Designing a minibinder against an ArnR1-like winged helix-turn-helix domain

The target was an ArnR1-like winged helix-turn-helix domain-containing protein from the TACK group of archaea. Its site posed a problem of mixed chemistry: aromatic and aliphatic side chains lay on helices alongside lysines and glutamates, so a binder had to cover nonpolar surface while accommodating the charges nearby. Every structure and every effect on binding described here was computed, and none was measured.

Target sequence: MEPLRSKRTPYEIVWQILDYCRKPRKLTQIIQACNLNTSRAKKYLELLISKEMLSKNEEKYKTTKKGLNYLNLMQEVYQALFS

Starting binder, 94 residues: DSEAMRAFRRLIKLVIKGLRKGVSPSDILEIAIEKAEDEEMRDYIRWAKEEIDEAEERGEKREELLPMLFELLMKIYFNLVSEEEEEEEEEEED

Structure prediction before any mutation:
């Protein structure tokens, strides 16, 4: 395995959360799927909710239309960069 | 949409357009600096361009510069979102 410190940036984590939450997800699912701890996950989730990119309903988090628009923009960039 | 988010969206559209035309990451960011209407966004873009230019000076090629550009754009977004949320808690440093 590469000895490099290939750690995710906070920005990659935000991307992963928004992408994973295209379907409603519980906090524990997000923690596991995005390889986070509870404290960090809550901080990101609160931030994204305050920016209206994520919504919380009955303990589940779902990416909003605003969050989907961001994902779509960055996905187009990703494809333009790597294709 | 906040004004910061609209500025970010404009930046992303410029980046996509430049990439599809084969423009270098450095030149794309230079154009974005020129077209930025907000000093905060312009400063973020300048920072990103400095990172790209330093990488080129170290001999890094397009294969490495493109993933770097992607990460830099994501960092700009996160900083914009964080500043709108954490202005009361920050002391202007870490």
């Amino acid at each position: 395995m590469e000895p490099l410190r290939s750690k995710r940036t906070p920005y990659e984590i935000v991307w992963q959360i928004l992408d994973y939450c295209r379907k409603p997800r519980k906090l524990t699912q997000i923690i596991q799927a995005c390889n986070l701890n509870t404290s960090r996950a809550k901080k990101y989730l609160e931030l994204l909710i305050s920016k209206e990119m994520l919504s919380k309903n009955e303990e589940k988090y779902k990416t909003t239309k605003k969050g989907l628009n961001y994902l779509n923009l960055m996905q187009e960039v990703y494809q333009a960069l790597f294709s | 949409d906040s004004e910061a988010m609209r500025a970010f969206r404009r930046l992303i559209k410029l980046v996509i357009k430049g990439l599809r035309k084969g423009v270098s990451p450095s030149d794309i960011l230079e154009i974005a600096i020129e077209k930025a209407e907000d000093e905060e966004m312009r400063d973020y873009i300048r920072w990103a361009k400095e990172e790209i230019d330093e990488a080129e000076e170290r001999g890094e090629k397009r294969e490495e510069l493109l993933p770097m550009l992607f990460e830099l754009l994501m960092k700009i977004y996160f900083n914009l979102v964080s500043e709108e949320e954490e202005e009361e808690e920050e002391e202007e440093e870490d």

The starting model met the target with its first and fourth helices. From the first, Phe8, Arg9, Ile12, Ile16 and Leu19 lay along the target helix running from Leu73 to Leu81. From the fourth, Phe70, Met74, Tyr77 and Phe78 reached a surface that included the target's Tyr11, Trp15, Met53, Tyr70 and Tyr78. Each mutant was made from the best design so far and compared with it.

Mutant 1. With valine in place of both Ile16 and Met41 of the binder, predicted affinity was about the same. Val16, on the first helix, kept isoleucine's contacts with the target's Glu76 and Val77 and added Ala80, which suggested that the extra carbon of isoleucine was dispensable. Position 41, on the third helix, had no lasting contact with the target in either form. Neither change was kept.

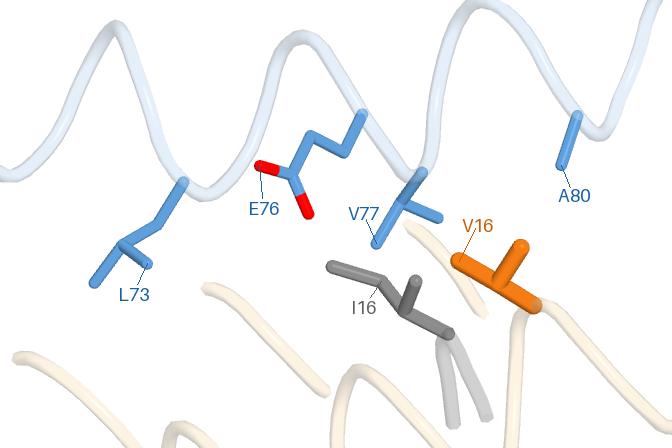
Valine in place of binder Ile16 beside target Leu73, Glu76, Val77 and Ala80, with the old side chain gray, the new one orange and the target's residues blue. Each close-up shows one of several predicted models, with close polar atoms joined by dashes; a bond that most other predictions lack is treated as absent in the text.

Mutant 2. Lysine in place of the binder's Arg9 and threonine in place of its Glu86 were together predicted to be harmless. Lysine rested against the target's Leu73 as arginine had, probably because both offer a long aliphatic stem beneath the charge. Position 86 stayed clear of the target, and the starting design remained the best design so far.

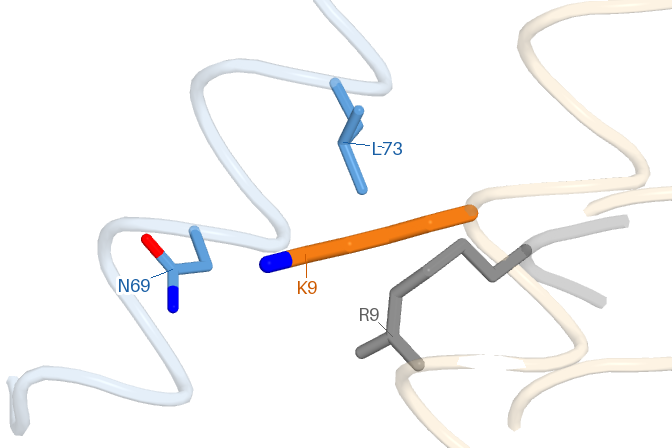
Lysine in place of binder Arg9, with target Asn69 and Leu73.

Mutant 3. Tryptophan in place of the binder's Glu84 ranked far higher. The glutamate, in the acidic end of the fourth helix, had made no steady contact, whereas the indole lay against the target's Val14, Tyr44 and Leu47. The binder also shifted on the target, and its Ser82 formed a backbone hydrogen bond with the target's Lys51. Covering this nonpolar patch with a large ring plausibly drove the gain, though the new pose may have contributed. This became the best design so far.

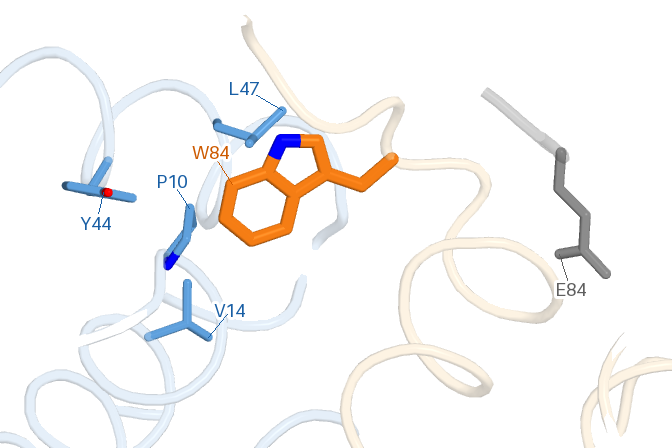
Tryptophan in place of binder Glu84, the old binder laid onto the new pose, with target Pro10, Val14, Tyr44 and Leu47.

Mutant 4. Valine in place of Ile12 and glutamine in place of Glu89 left the binder's rank essentially unchanged. The smaller branched side chain at 12 still reached the target's Leu73 and Val77, while position 89 merely went from grazing the target's Lys7 to grazing its Pro10. The changes were not carried forward.

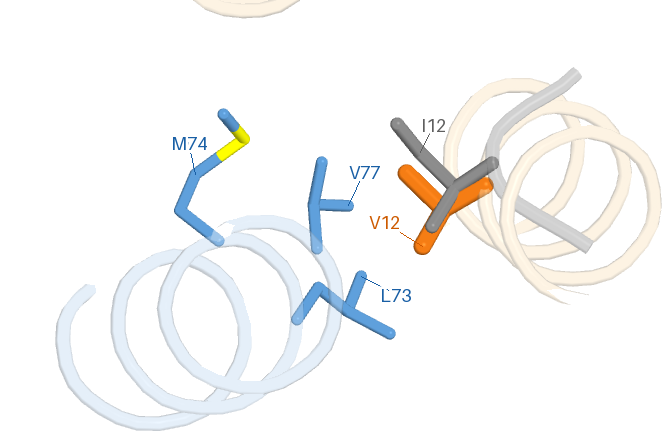
Valine in place of binder Ile12, with target Leu73, Met74 and Val77.

Mutant 5. A binder with leucine in place of Phe8, phenylalanine in place of Asn79 and tryptophan in place of Glu83 was predicted to bind far more weakly. Phe8 had sat on the target's Leu73 and Met74, while Asn79 and Glu83 had only brushed its Tyr11 and Lys51. The mutant could not be placed on the target with confidence, so there were no reliable new contacts to read. Either losing the ring at 8 or crowding the rim with two new rings could have been responsible. All three changes were discarded.

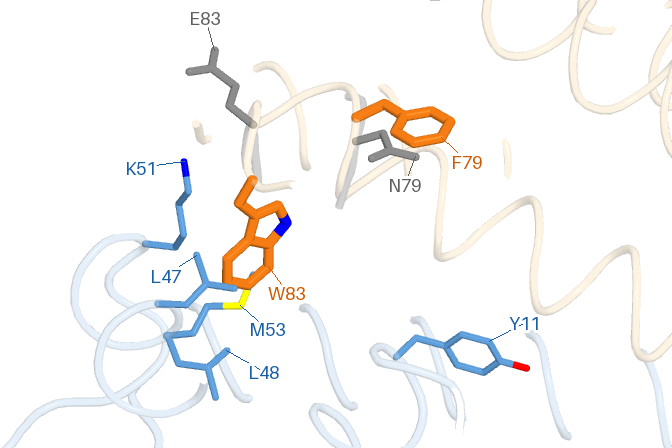
Tryptophan in place of binder Glu83 and phenylalanine in place of binder Asn79, with target Tyr11, Leu47, Leu48, Lys51 and Met53.

Mutant 6. Predicted affinity was higher with valine in place of the binder's Ile16 and lysine in place of its Pro67. Val16 held the same contacts with the target's Glu76 and Val77. On the fourth helix, Pro67 had touched the target's Phe82, but Lys67 hydrogen-bonded to the backbone of its Leu4. The binder's Glu64 and Glu71 also formed salt bridges with the target's Arg5, and the binder's Phe70 reached that same Leu4. Since Val16 had been part of the neutral mutant 1, lysine seemed the likelier cause, although it was never tested alone. Both changes entered the best design so far.

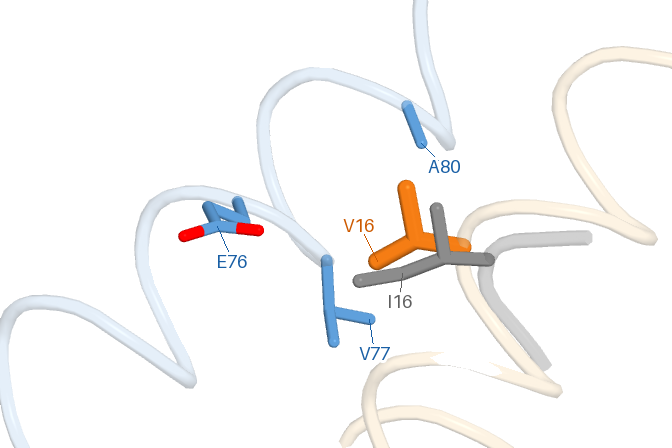
Valine in place of binder Ile16, with target Glu76, Val77 and Ala80.

Mutant 7. Leucine in place of the binder's Phe78 was predicted to be harmful. From the fourth helix, the phenyl ring had spanned the target's Tyr11, Val14, Met53 and Tyr70; leucine reached only Tyr11. The binder's Ser82 and Glu86 also lost their packing on the target's Lys51 and Tyr11. Leucine is hydrophobic too, so the loss pointed to the size and flat shape of the ring. Phe78 stayed.

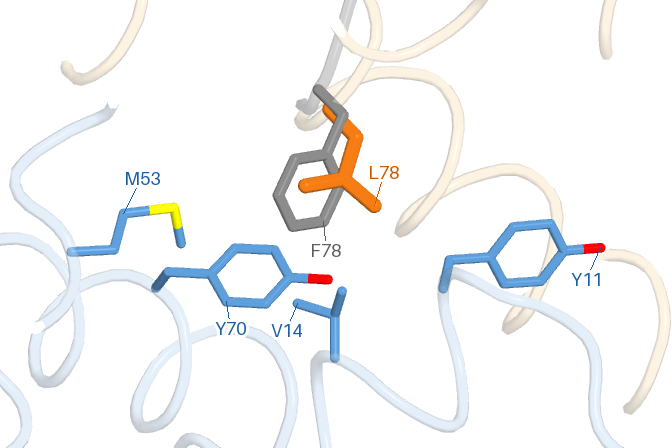
Leucine in place of binder Phe78, with target Tyr11, Val14, Met53 and Tyr70.

Mutant 8. With methionine in place of Val16, the binder ranked lower. Methionine kept the target's Glu76 and Val77 and added Ala80, and further contacts appeared with the target's Leu4 and Phe82, but the binder's Leu73 came away from the target's Val77. A long, flexible side chain may have fitted between the helices less well than compact valine or isoleucine, though the contacts alone did not settle this. Valine was retained.

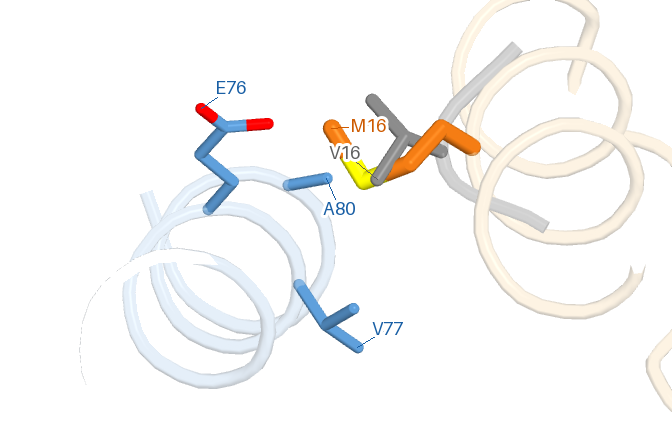
Methionine in place of binder Val16, with target Glu76, Val77 and Ala80.

Mutant 9. Histidine in place of Phe70, isoleucine in place of Glu71 and glutamate in place of Trp84 gave a binder predicted to bind more tightly. His70 preserved the old ring's packing on the target's Met74, Val77, Tyr78 and Leu81, exchanged Leu4 for Trp15, and hydrogen-bonded to the backbone of the target's Met74, which phenylalanine's side chain cannot do. Glu71 had paired with the target's Arg5 but also lay near the like charge of its Glu12; Ile71 gave up the salt bridge and packed on Glu12, presumably relieving repulsion. The binder's Met5 and Phe8 gained the target's Tyr70, and the binder's Met74 gained Trp15. Meanwhile Glu84 made none of tryptophan's contacts and the binder's Lys67 lost its hydrogen bond, so neither earlier gain was indispensable here. No single change could be credited, and all three passed into the best design so far.

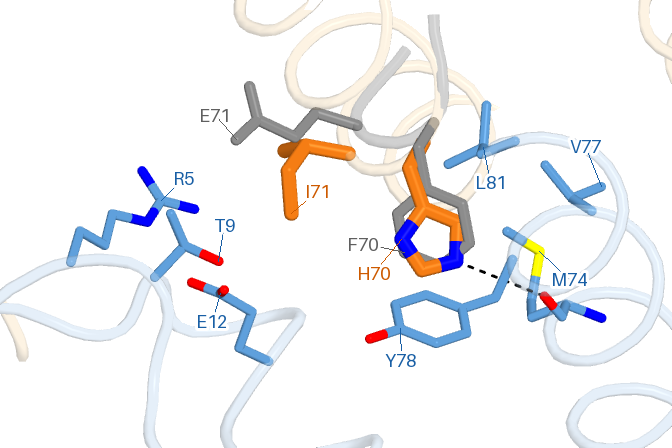
Histidine in place of binder Phe70 and isoleucine in place of binder Glu71, with target Arg5, Thr9, Glu12, Met74, Val77, Tyr78 and Leu81.

Mutant 10. Methionine in place of the binder's Ile52 and isoleucine in place of its Glu85 were jointly predicted to be helpful. Position 52, on the third helix, was away from the target throughout, and Ile85 lost the contact that glutamate had made with the target's Leu47. The only gain was a distant hydrogen bond from the binder's Asp1 to the target's Asn69, so the contacts offered little explanation. This mutant became the best design so far.

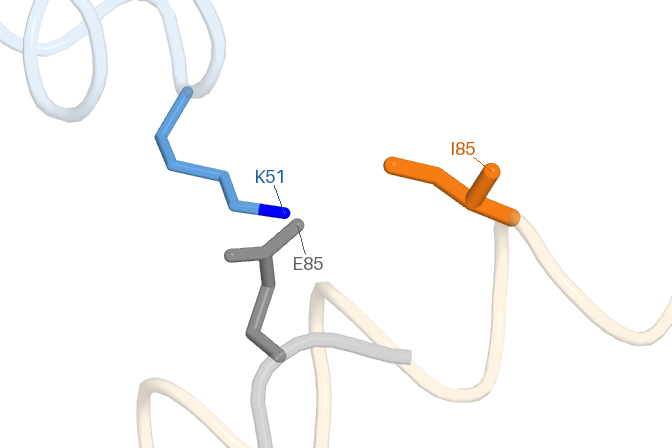
Isoleucine in place of binder Glu85, the old binder laid onto the new pose, with target Lys51.

Mutant 11. Leucine in place of Phe78, with alanine in place of Glu93, made the binder's predicted affinity far lower. Leu78 kept the target's Tyr11 and Met53 and met its Lys51 through packing and a backbone hydrogen bond, but lost Val14 and Tyr70. The binder's Ile71 and Met74 also left the target's Glu12 and Trp15. Position 93, in the tail, made no stable contact either way, leaving leucine the main suspect. The pair was dropped.

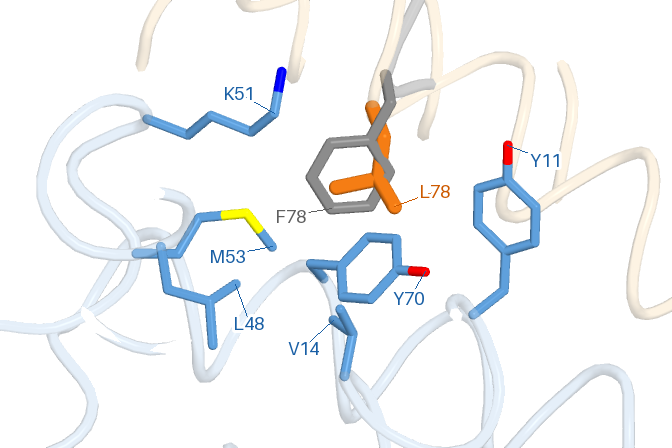
Leucine in place of binder Phe78, with target Tyr11, Val14, Leu48, Lys51, Met53 and Tyr70.

Mutant 12. The binder carrying lysine in place of Arg46 and leucine in place of Phe78 ranked far lower. Position 46, on the third helix, did not engage the target, and Leu78 again traded the target's Val14 and Tyr70 for Lys51. The binder's Asp1 and Val81 lost the target's Asn69 and Lys51, respectively. The new backbone hydrogen bond from Leu78 apparently could not replace the ring's packing, and neither change was adopted.

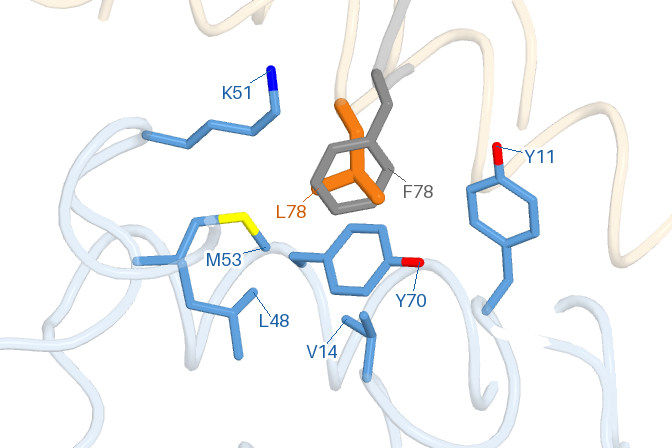
Leucine in place of binder Phe78, shown among target Tyr11, Val14, Leu48, Lys51, Met53 and Tyr70.

Mutant 13. Isoleucine in place of the binder's Val15 and alanine in place of its Ile28 were predicted to be very harmful. Neither position, on the first and second helices, had steady contact with the target before or after. Yet the binder's Asp1 and Met5 let go of the target's Asn69 and Tyr70 region, while contacts formed with its Ala80 and Phe82 at the helix's other end. Altered packing within the binder may have disturbed how its helices were presented. The best design so far stood.

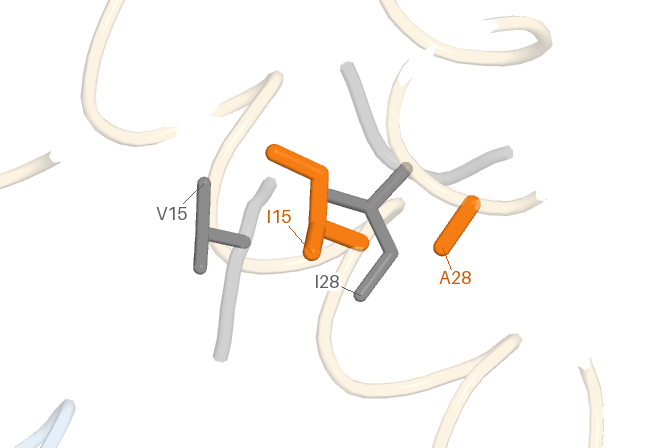
Isoleucine in place of binder Val15 and alanine in place of binder Ile28, with no target residue near enough to be drawn.

Mutant 14. Isoleucine in place of the binder's Val81 made no appreciable difference to predicted affinity. It packed on the target's Lys51 as valine had and added a backbone hydrogen bond to it. The binder's Asp1 and Met5 lost the same contacts as in mutant 13, suggesting that those losses alone did not explain that mutant's fall. Valine was kept.

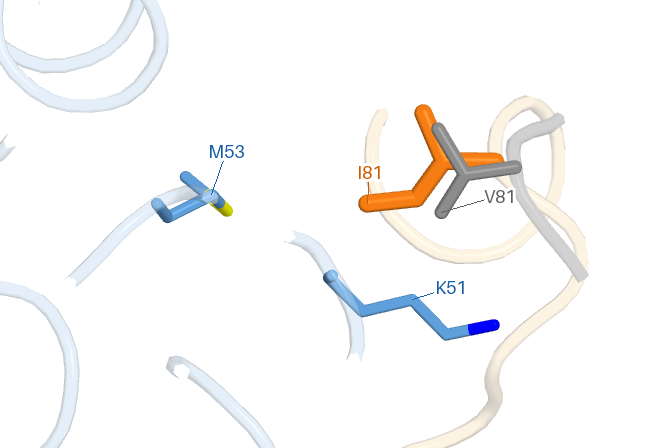
Isoleucine in place of binder Val81, with target Lys51 and Met53.

Mutant 15. With leucine in place of Phe78 as its only change, the binder was predicted to bind far more weakly. Leucine touched the target's Tyr11 and Met53 and made the backbone hydrogen bond to Lys51, but missed Val14 and Tyr70, and the binder's Ile71 lost the target's Glu12. This change alone was therefore enough to account for the falls in mutants 11 and 12. It was not kept.

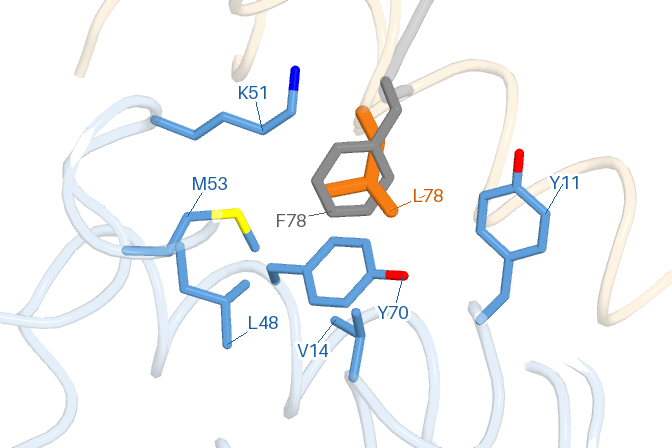
Leucine in place of binder Phe78, beside target Tyr11, Val14, Leu48, Lys51, Met53 and Tyr70.

Mutant 16. Proline in place of the binder's Arg9 and leucine in place of its Phe78 ranked far lower. Pro9 still touched the target's Leu73, although the binder's Asp1 and Met5 lost their contacts. Proline can distort a helix, but its effect could not be separated from leucine's. Leu78 retained the target's Tyr11, Val14 and Met53 this time, leaving Tyr70 as the one partner it missed in every mutant. Both changes were set aside.

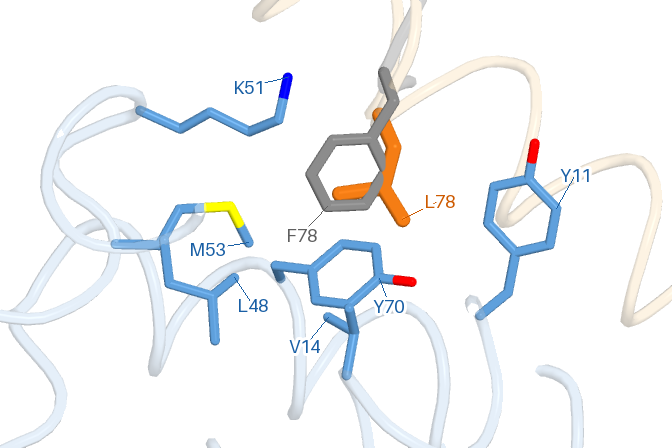
Leucine in place of binder Phe78, surrounded by target Tyr11, Val14, Leu48, Lys51, Met53 and Tyr70.

The best design overall was mutant 10, which ranked far higher than the start and had a confidently predicted interface. It carried Val16, Met52, Lys67, His70, Ile71 and Ile85, with position 84 back to glutamate.

Final binder: DSEAMRAFRRLIKLVVKGLRKGVSPSDILEIAIEKAEDEEMRDYIRWAKEEMDEAEERGEKREELLKMLHILLMKIYFNLVSEEIEEEEEEEED

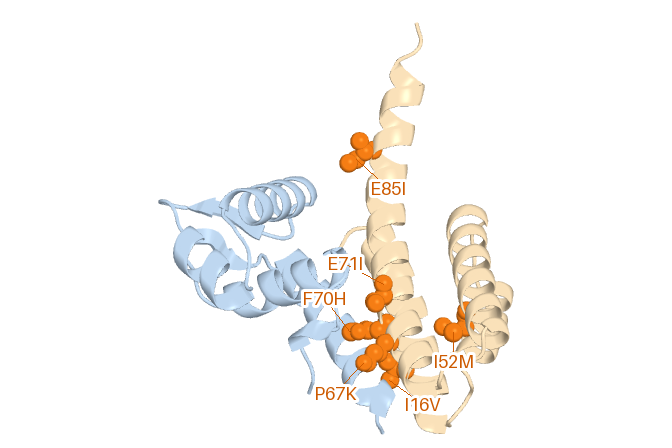
The whole final complex, with the target pale blue, the binder pale orange and the side chains that differ from the start as orange spheres.

The predictions favored a largely nonpolar face built from two binder helices. On the first, Phe8 covered the target's Tyr70, Leu73 and Met74, Leu19 covered Ala80 and Leu81, and Lys13 paired with Glu76. Valine or isoleucine suited binder positions 12 and 16, over the target's Val77, and arginine or lysine served at 9. On the fourth helix, the clearest preference was for phenylalanine at 78, broad enough to bridge the target's Tyr11, Val14, Met53 and Tyr70, with the binder's Met74 and Tyr77 packing alongside. A hydrogen-bonding ring at binder position 70 and an uncharged residue at 71, next to the target's Glu12, were favored as part of a combined change. Tryptophan at 84 helped greatly in an earlier design but was not required in the last. The predictions argued against leucine at 78 and methionine at 16, and for caution both in adding rings at 79 and 83 while shrinking Phe8 and in altering Val15 and Ile28 together, even though those two lay outside the interface.